Student: The target is bacterial large ribosomal subunit protein uL23: MSLYTIIKRPVVTEKSQRLELEGVYTVVVSPESTKVDVRTAFERLYGVQVEKVNMITTREKFRNSKHGVQVKRKSRLKALVTLKKGQRIADLQKVTIKD

The starting binder is: SAHYVKELTKRLVEEEGMDEDDAKDKALPLNFMFSLHKMVVRQLKQLLELAKDGSLSPEERRQVEAQIRHYQSVMREFEDLRPGLEKYLQ

Predicted structure:
């Protein structure tokens, strides 16, 4: 599995942002990913040292759409990546958008 | 970028008949992958410029050169994927 396909996207919620203050980063990962895959991806992409990785399978609850219709549930594999003390990533998806 | 995600989502819906939510679920990871590539390219460019600085200590030079090799390796992994991604780069 390629380094670039392991992390699908950051999770951006109030909780995930609070965890980042403690050096814990939350990302959606490929369903075939292992803890080792995720650790390797973080260390190689961001140049950080990872303390531990916790894998979490989440089952989205049914949500009402804006039309009141029940939306299909989606399972997602997430990783909580704890960096070693003193390690930080400024922004998991910070990209120079300007040409 | 937000513009790129919107345009790719639209293309996936219109050209491949994909449900909009499924199209977003494909477009968002692709945008993130391209964003990571841009970050890696920027890091490598900065390291190559730093390597031109004659004032680096021997230890600093060793570290910079190791990081250059590292990000060159990461870039090569993206290049291995590029043939399968070309239609999304346009």
């Amino acid at each position: 599995m390629s380094l670039y396909t392991i992390i699908k996207r950051p999770v951006v919620t109030e909780k995930s942002q609070r965890l980042e203050l403690e050096g814990v980063y939350t990302v959606v990962v490929s369903p075939e990913s292992t803890k080792v895959d995720v650790r390797t991806a973080f260390e190689r992409l961001y140049g950080v040292q990872v303390e531990k990785v916790n894998m979490i399978t989440t089952r989205e609850k049914f949500r009402n759409s804006k039309h009141g219709v029940q939306v299909k549930r989606k399972s997602r594999l997430k990783a909580l990546v704890t960096l070693k003390k003193g390690q930080r990533i400024a922004d998991l998806q910070k990209v120079t958008i300007k040409d | 970028s937000a513009h790129y995600v919107k345009e790719l989502t639209k293309r996936l819906v219109e050209e491949e008949g994909m449900d909009e939510d499924d199209a977003k679920d494909k477009a968002l990871p692709l945008n993130f992958m391209f964003s990571l590539h841009k970050m890696v390219v920027r890091q490598l460019k900065q390291l190559l410029e730093l390597a031109k600085d004659g004032s680096l200590s021997p230890e600093e030079r060793r570290q910079v050169e190791a990081q250059i090799r590292h990000y060159q390796s990461v870039m090569r992994e993206f290049e291995d994927l590029r043939p399968g991604l070309e239609k999304y780069l346009q």

Every structure and binding effect here is computed, not measured.

True or false: the P29Y/E77L design is predicted to bind less tightly than the starting binder.

Tutor: True, far less tightly. Binder P29 lay against target K8, while E77, in helix 3, made a salt bridge with target R44 and a hydrogen bond to the L3 backbone. Leucine can make neither, but the mutant's placement is too uncertain to blame either mutation.

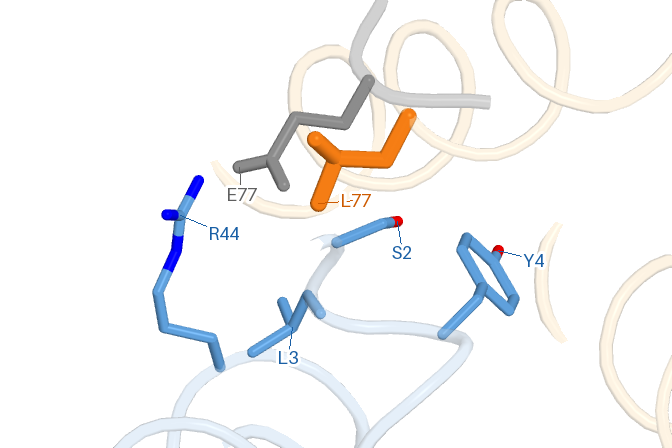
E77L near target L3, Y4 and R44, with the old side chain gray, the new one orange and target residues blue. Here and below, any dashes link polar atoms that lie close in one sampled model; only those that persist from model to model count as bonds in the text.

Student: If you tried M39Y, what would you anticipate?

Tutor: A predicted decline. In helix 2, methionine touched target Y46; tyrosine meets V95 instead, and binder F32 loses target Q93. The rigid ring may fit less well than a flexible chain.

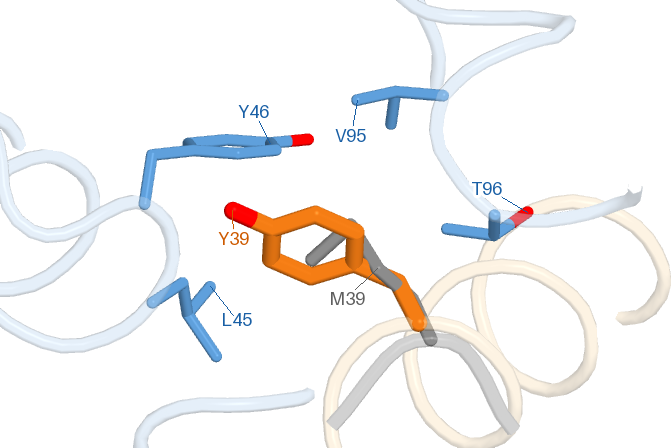
M39Y with target Y46 and V95.

Student: With K24E/P29N/L36R, is binding tightened or loosened?

Tutor: Tightened, in the prediction, so this becomes the running best. N29 keeps target K8 and adds a hydrogen bond to R9, which binder D25 also reaches as the pose shifts. R36 keeps leucine's contacts with target Y4 and Y46 and hydrogen-bonds to the L45 backbone. Position 24 makes no lasting contact either way. Removing proline may also steady helix 2, but the credit can't be divided.

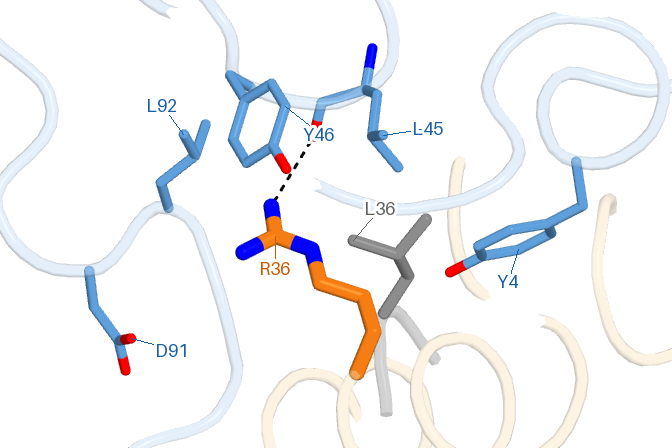
L36R with target Y4, L45 and Y46.

Student: True or false: E77P should bind less tightly than the running best.

Tutor: True, predicted binding falls sharply. The bonds to target R44 and L3 vanish, leaving proline grazing S2 and Y4. Proline probably distorts helix 3 too, and the binder shifts.

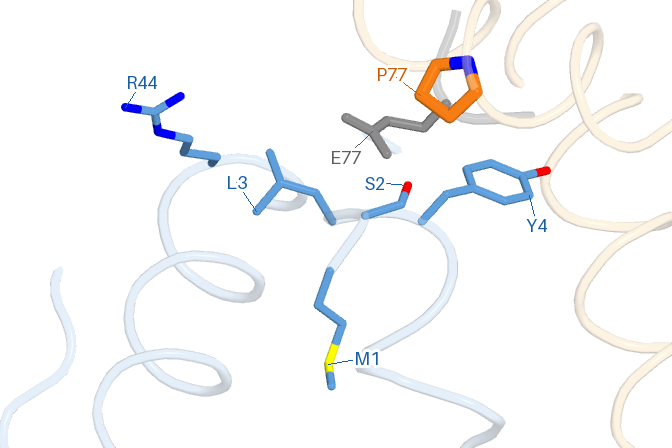
E77P with target S2, L3, Y4 and R44.

Student: What would you expect from D21Q/S35Y/F78M?

Tutor: A large predicted decline. Neutral Q21 gives up aspartate's salt bridge with target R63, Y35 finds no stable partner, and binder R36 and H70 lose their bonds to the target backbone. M78's closer contact with target Y4 evidently doesn't compensate.

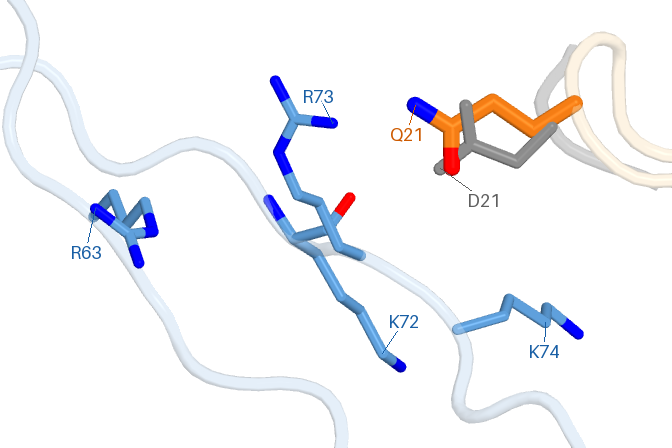
D21Q with target R63 and K74.

Student: Does A2P/R36A tighten or loosen binding?

Tutor: The model says it tightens, and both mutations carry forward. The contacts don't explain it well: P2, in helix 1, loses a backbone hydrogen bond to target D99, and A36 only brushes Y4, L45 and V95, though binder F32 gains V95. Perhaps arginine's charge was awkward among those largely nonpolar side chains.

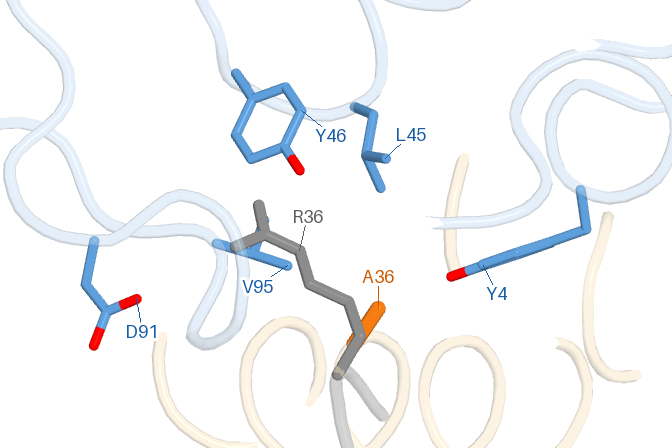
R36A with target Y4, L45 and V95.

Student: True or false: A36Y is expected to weaken binding.

Tutor: False; predicted binding is much tighter, making this the running best. Tyrosine fills the space alanine left, touching target Y4, L45, Y46, Q93 and V95 and hydrogen-bonding to Q93 and the L45 backbone. The binder resettles, bringing its P2, L28 and M39 against target K98, I97 and L92 respectively. A large ring with a polar tip seems well suited to this greasy patch with polar edges.

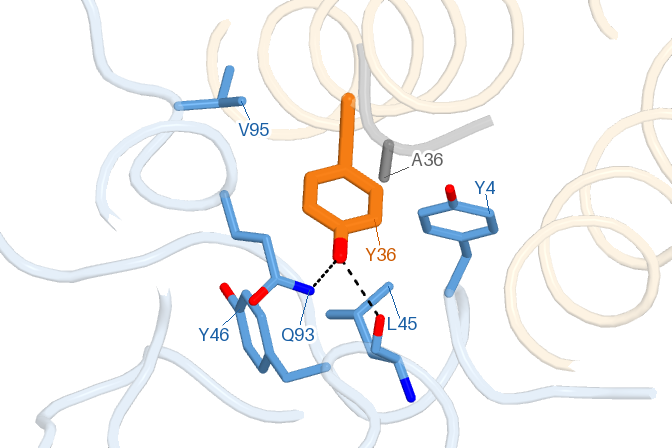
A36Y with target Y4, L45, Y46, Q93 and V95.

Student: What do you anticipate for N29Q/M33Y?

Tutor: A steep drop in computed binding. The longer Q29 keeps target K8 but misses the hydrogen bond to R9. Y33 touches target Y4 just as methionine did, and binder contacts with target L45, I97 and K98 slip. Either mutation could be responsible.

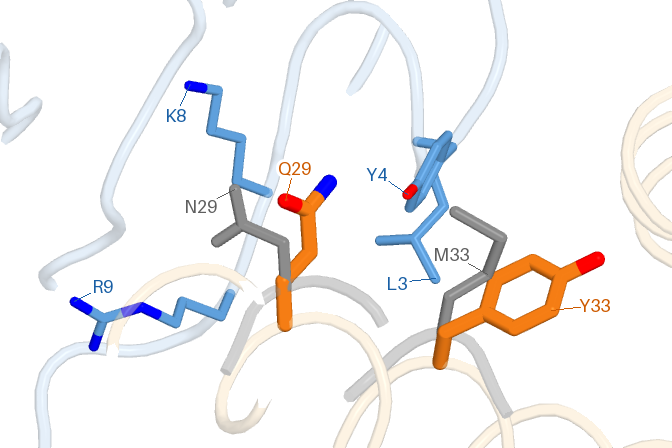
N29Q/M33Y with target Y4, K8 and R9.

Student: With N29E/H70F/D80Y, tighter or looser?

Tutor: Far looser, as modelled. E29 loses the bond to target R9, despite its complementary charge. F70, in helix 3, lies against target L45, Y46 and G47 but cannot replace histidine's hydrogen bond to the R44 backbone. Y80 merely skims target S2. The lost polar contacts may outweigh the added packing.

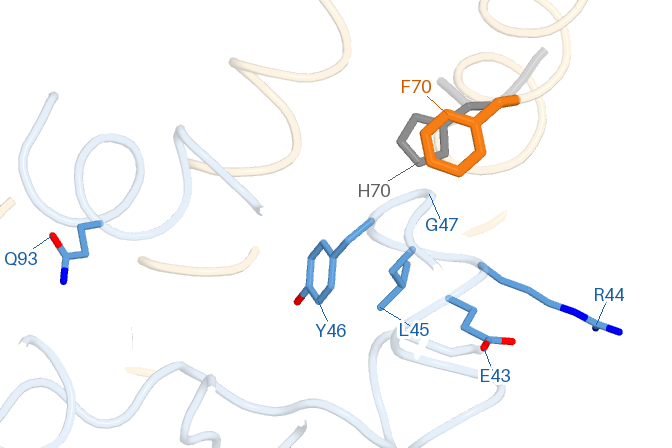
H70F with target R44, L45, Y46 and G47.

Student: True or false: D21W/Y36I/Q43I should bind less tightly.

Tutor: True, by a wide predicted margin. I36 keeps target Y4, L45 and Y46 but loses Q93, V95 and tyrosine's hydrogen bonds. I43 leaves target L92, W21 newly rests on R63 and R73, and the pose moves. Losing tyrosine is a plausible cause, though not isolated here.

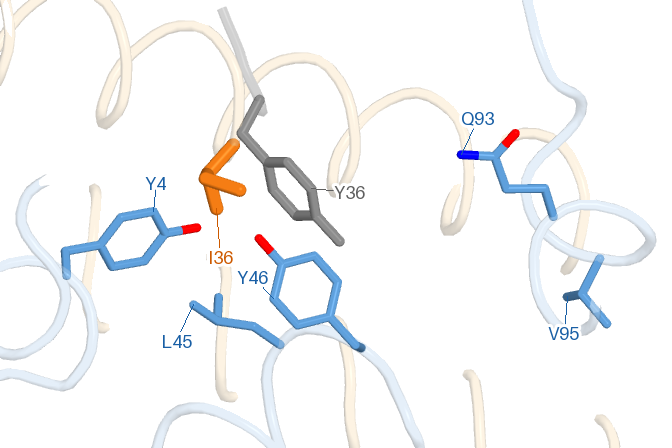
Y36I with target Y4, L45, Y46, Q93 and V95.

Student: What would P2H/M39I/E77H do?

Tutor: Essentially nothing to predicted binding, so the running best stays. H77 loses the salt bridge to target R44 yet keeps the L3 backbone bond. H2 trades target K98 and D99 for a backbone bond with I97, and I39 trades L92 for V95. The salt bridge looks dispensable in this combination.

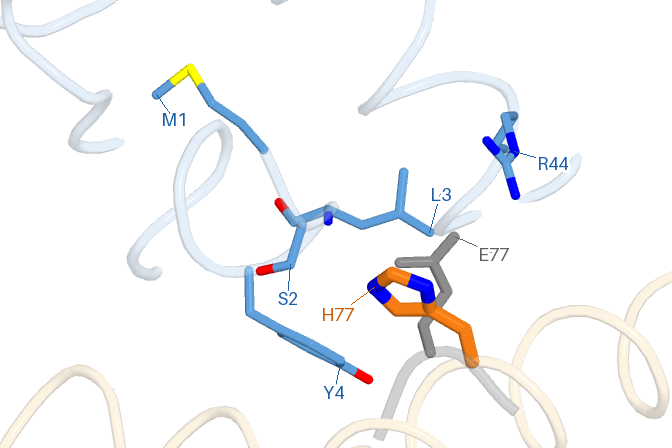
E77H with target L3, Y4 and R44.

Student: Is binding tightened or loosened by L28Y?

Tutor: Greatly loosened, the prediction says. Leucine, in helix 2, touched both target R9 and I97; tyrosine keeps only R9. The binder shifts, and its N29 and F32 lose their hold on R9, suggesting the ring is too bulky here.

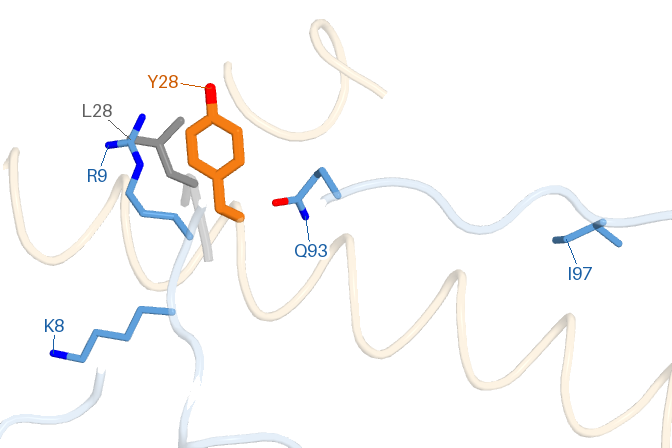
L28Y with target R9 and I97.

Student: True or false: D21N/F32T is predicted to bind less tightly.

Tutor: True, much less. Binder F32 spanned target R9, P10, L45 and V95. Little threonine hydrogen-bonds to the K8 backbone and keeps R9 but abandons the nonpolar partners. Position 21 goes from no steady contact to grazing target K74, so the missing ring is the likelier cause.

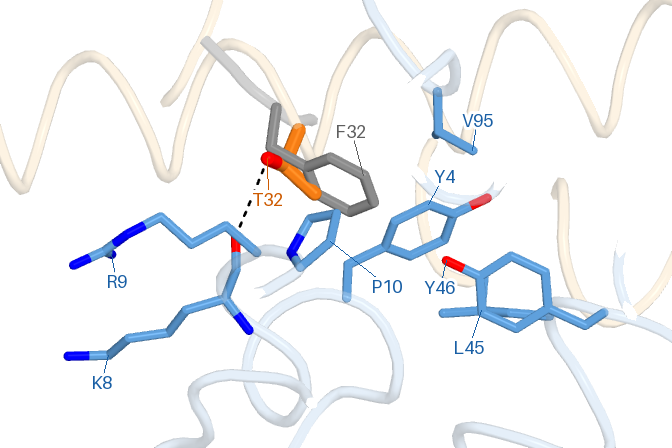
F32T with target K8, R9, P10, L45 and V95.

Student: What would you anticipate from S35E/F78M?

Tutor: A decline in predicted binding. E35 presses closer to target V95 than serine did, perhaps unfavorably for a charged group. M78 loses phenylalanine's faint touch on target Y4, and binder V74 leaves target L45.

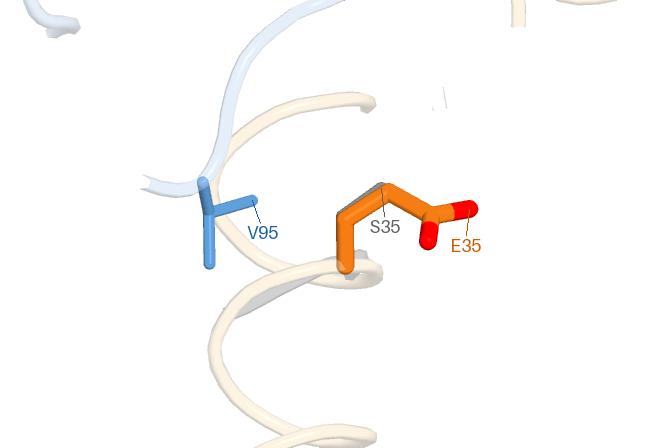
S35E with target V95.

Student: With N29Q/F32L, tighter or looser?

Tutor: Much looser, by computation. Q29 swaps the bond to target R9 for the T5 backbone. L32 meets target I7 and T96 in place of phenylalanine's partners. Being hydrophobic may not suffice at 32, although N29Q also appeared in an earlier large decline.

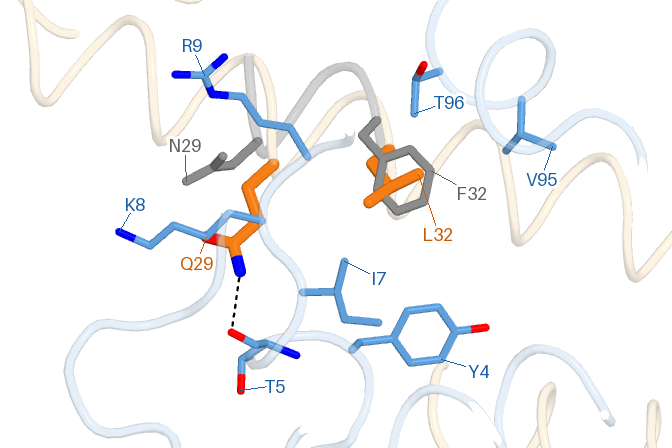
N29Q/F32L with target I7, R9, V95 and T96.

Student: True or false: S35R/Q43V should weaken binding.

Tutor: True, it is predicted to be weaker. R35 adds hydrogen bonds to the backbone of target K94 and V95, but the shorter V43 loses L92, and binder Y36 loses target Q93. New bonds may not pay if they unsettle a neighbor.

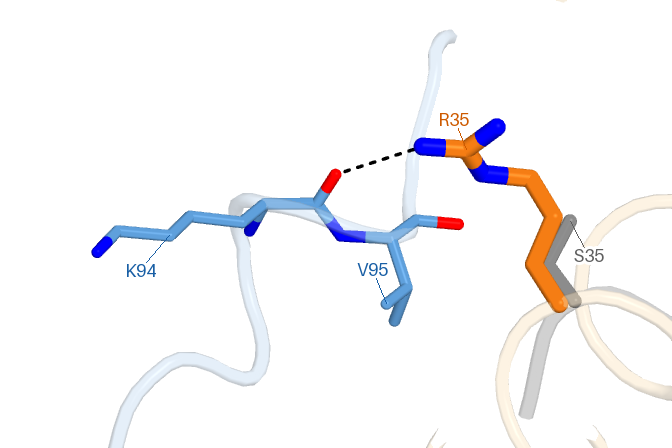
S35R with target K94 and V95.

Student: What outcome do you expect for N29H/D80L?

Tutor: About the same predicted binding, so neither is kept. H29 stays against target K8 and hydrogen-bonds to the Y4 backbone instead of R9, so the R9 bond seems replaceable. Position 80 has no lasting contact before or after.

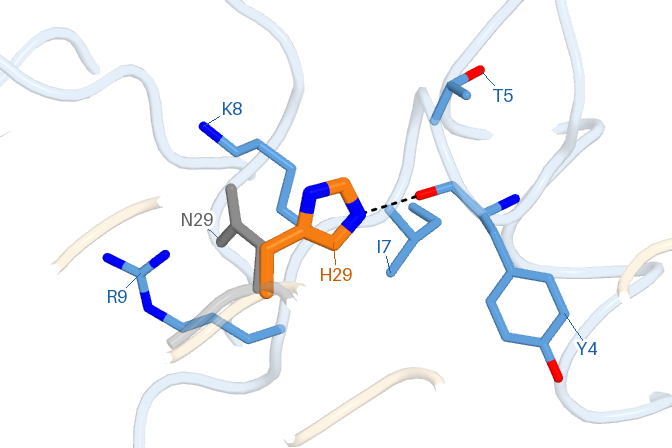
N29H with target Y4, K8 and R9.

Student: Does E24W tighten or loosen it?

Tutor: It loosens predicted binding. Neither side chain steadily touches the target, so direct contacts offer no explanation. Elsewhere, binder Y36 loses target Q93 and P2 loses K98, hinting at an indirect effect.

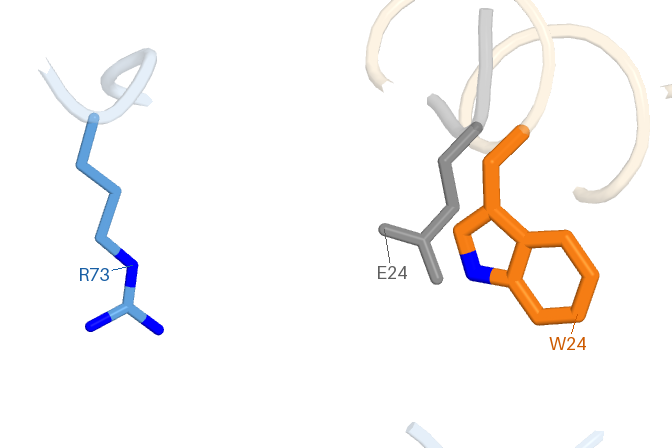
E24W with target R73.

Student: Which design is best overall?

Tutor: The one reached with A36Y, carrying A2P/K24E/P29N/L36Y relative to the start. It has a confidently modelled interface and is predicted to bind far more tightly than the starting binder: SPHYVKELTKRLVEEEGMDEDDAEDKALNLNFMFSYHKMVVRQLKQLLELAKDGSLSPEERRQVEAQIRHYQSVMREFEDLRPGLEKYLQ

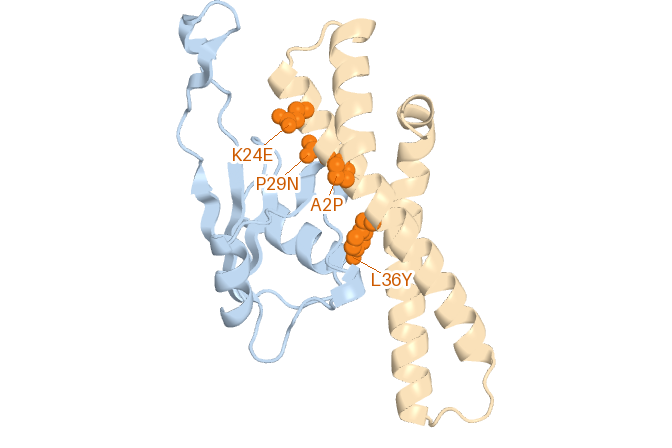
The final complex, target pale blue and binder pale orange, with side chains that differ from the start as orange spheres.

Student: So what does this target want from a binder?

Tutor: The predictions favor a hydrophobic center on helix 2 with polar contacts around it. The clearest preference is tyrosine at 36, covering the target's Y4, L45 and Y46 patch and bonding to Q93 and the L45 backbone. Beside it, they favor phenylalanine at 32 against target P10, L45 and V95, leucine at 28 against R9 and I97, and methionine at 39. Asparagine or histidine suits 29, while binder D22 and D25 pair with target K74 and R9. On helix 3, they favor side chains that hydrogen-bond to the target backbone: histidine at 70 for R44, and glutamate or histidine at 77 for L3.

They disfavor proline at 77, tyrosine at 28 or 39, and tryptophan at 24. Smaller side chains at 32, glutamine or glutamate at 29, and larger ones at 35 also look best avoided, though those appeared only alongside other mutations.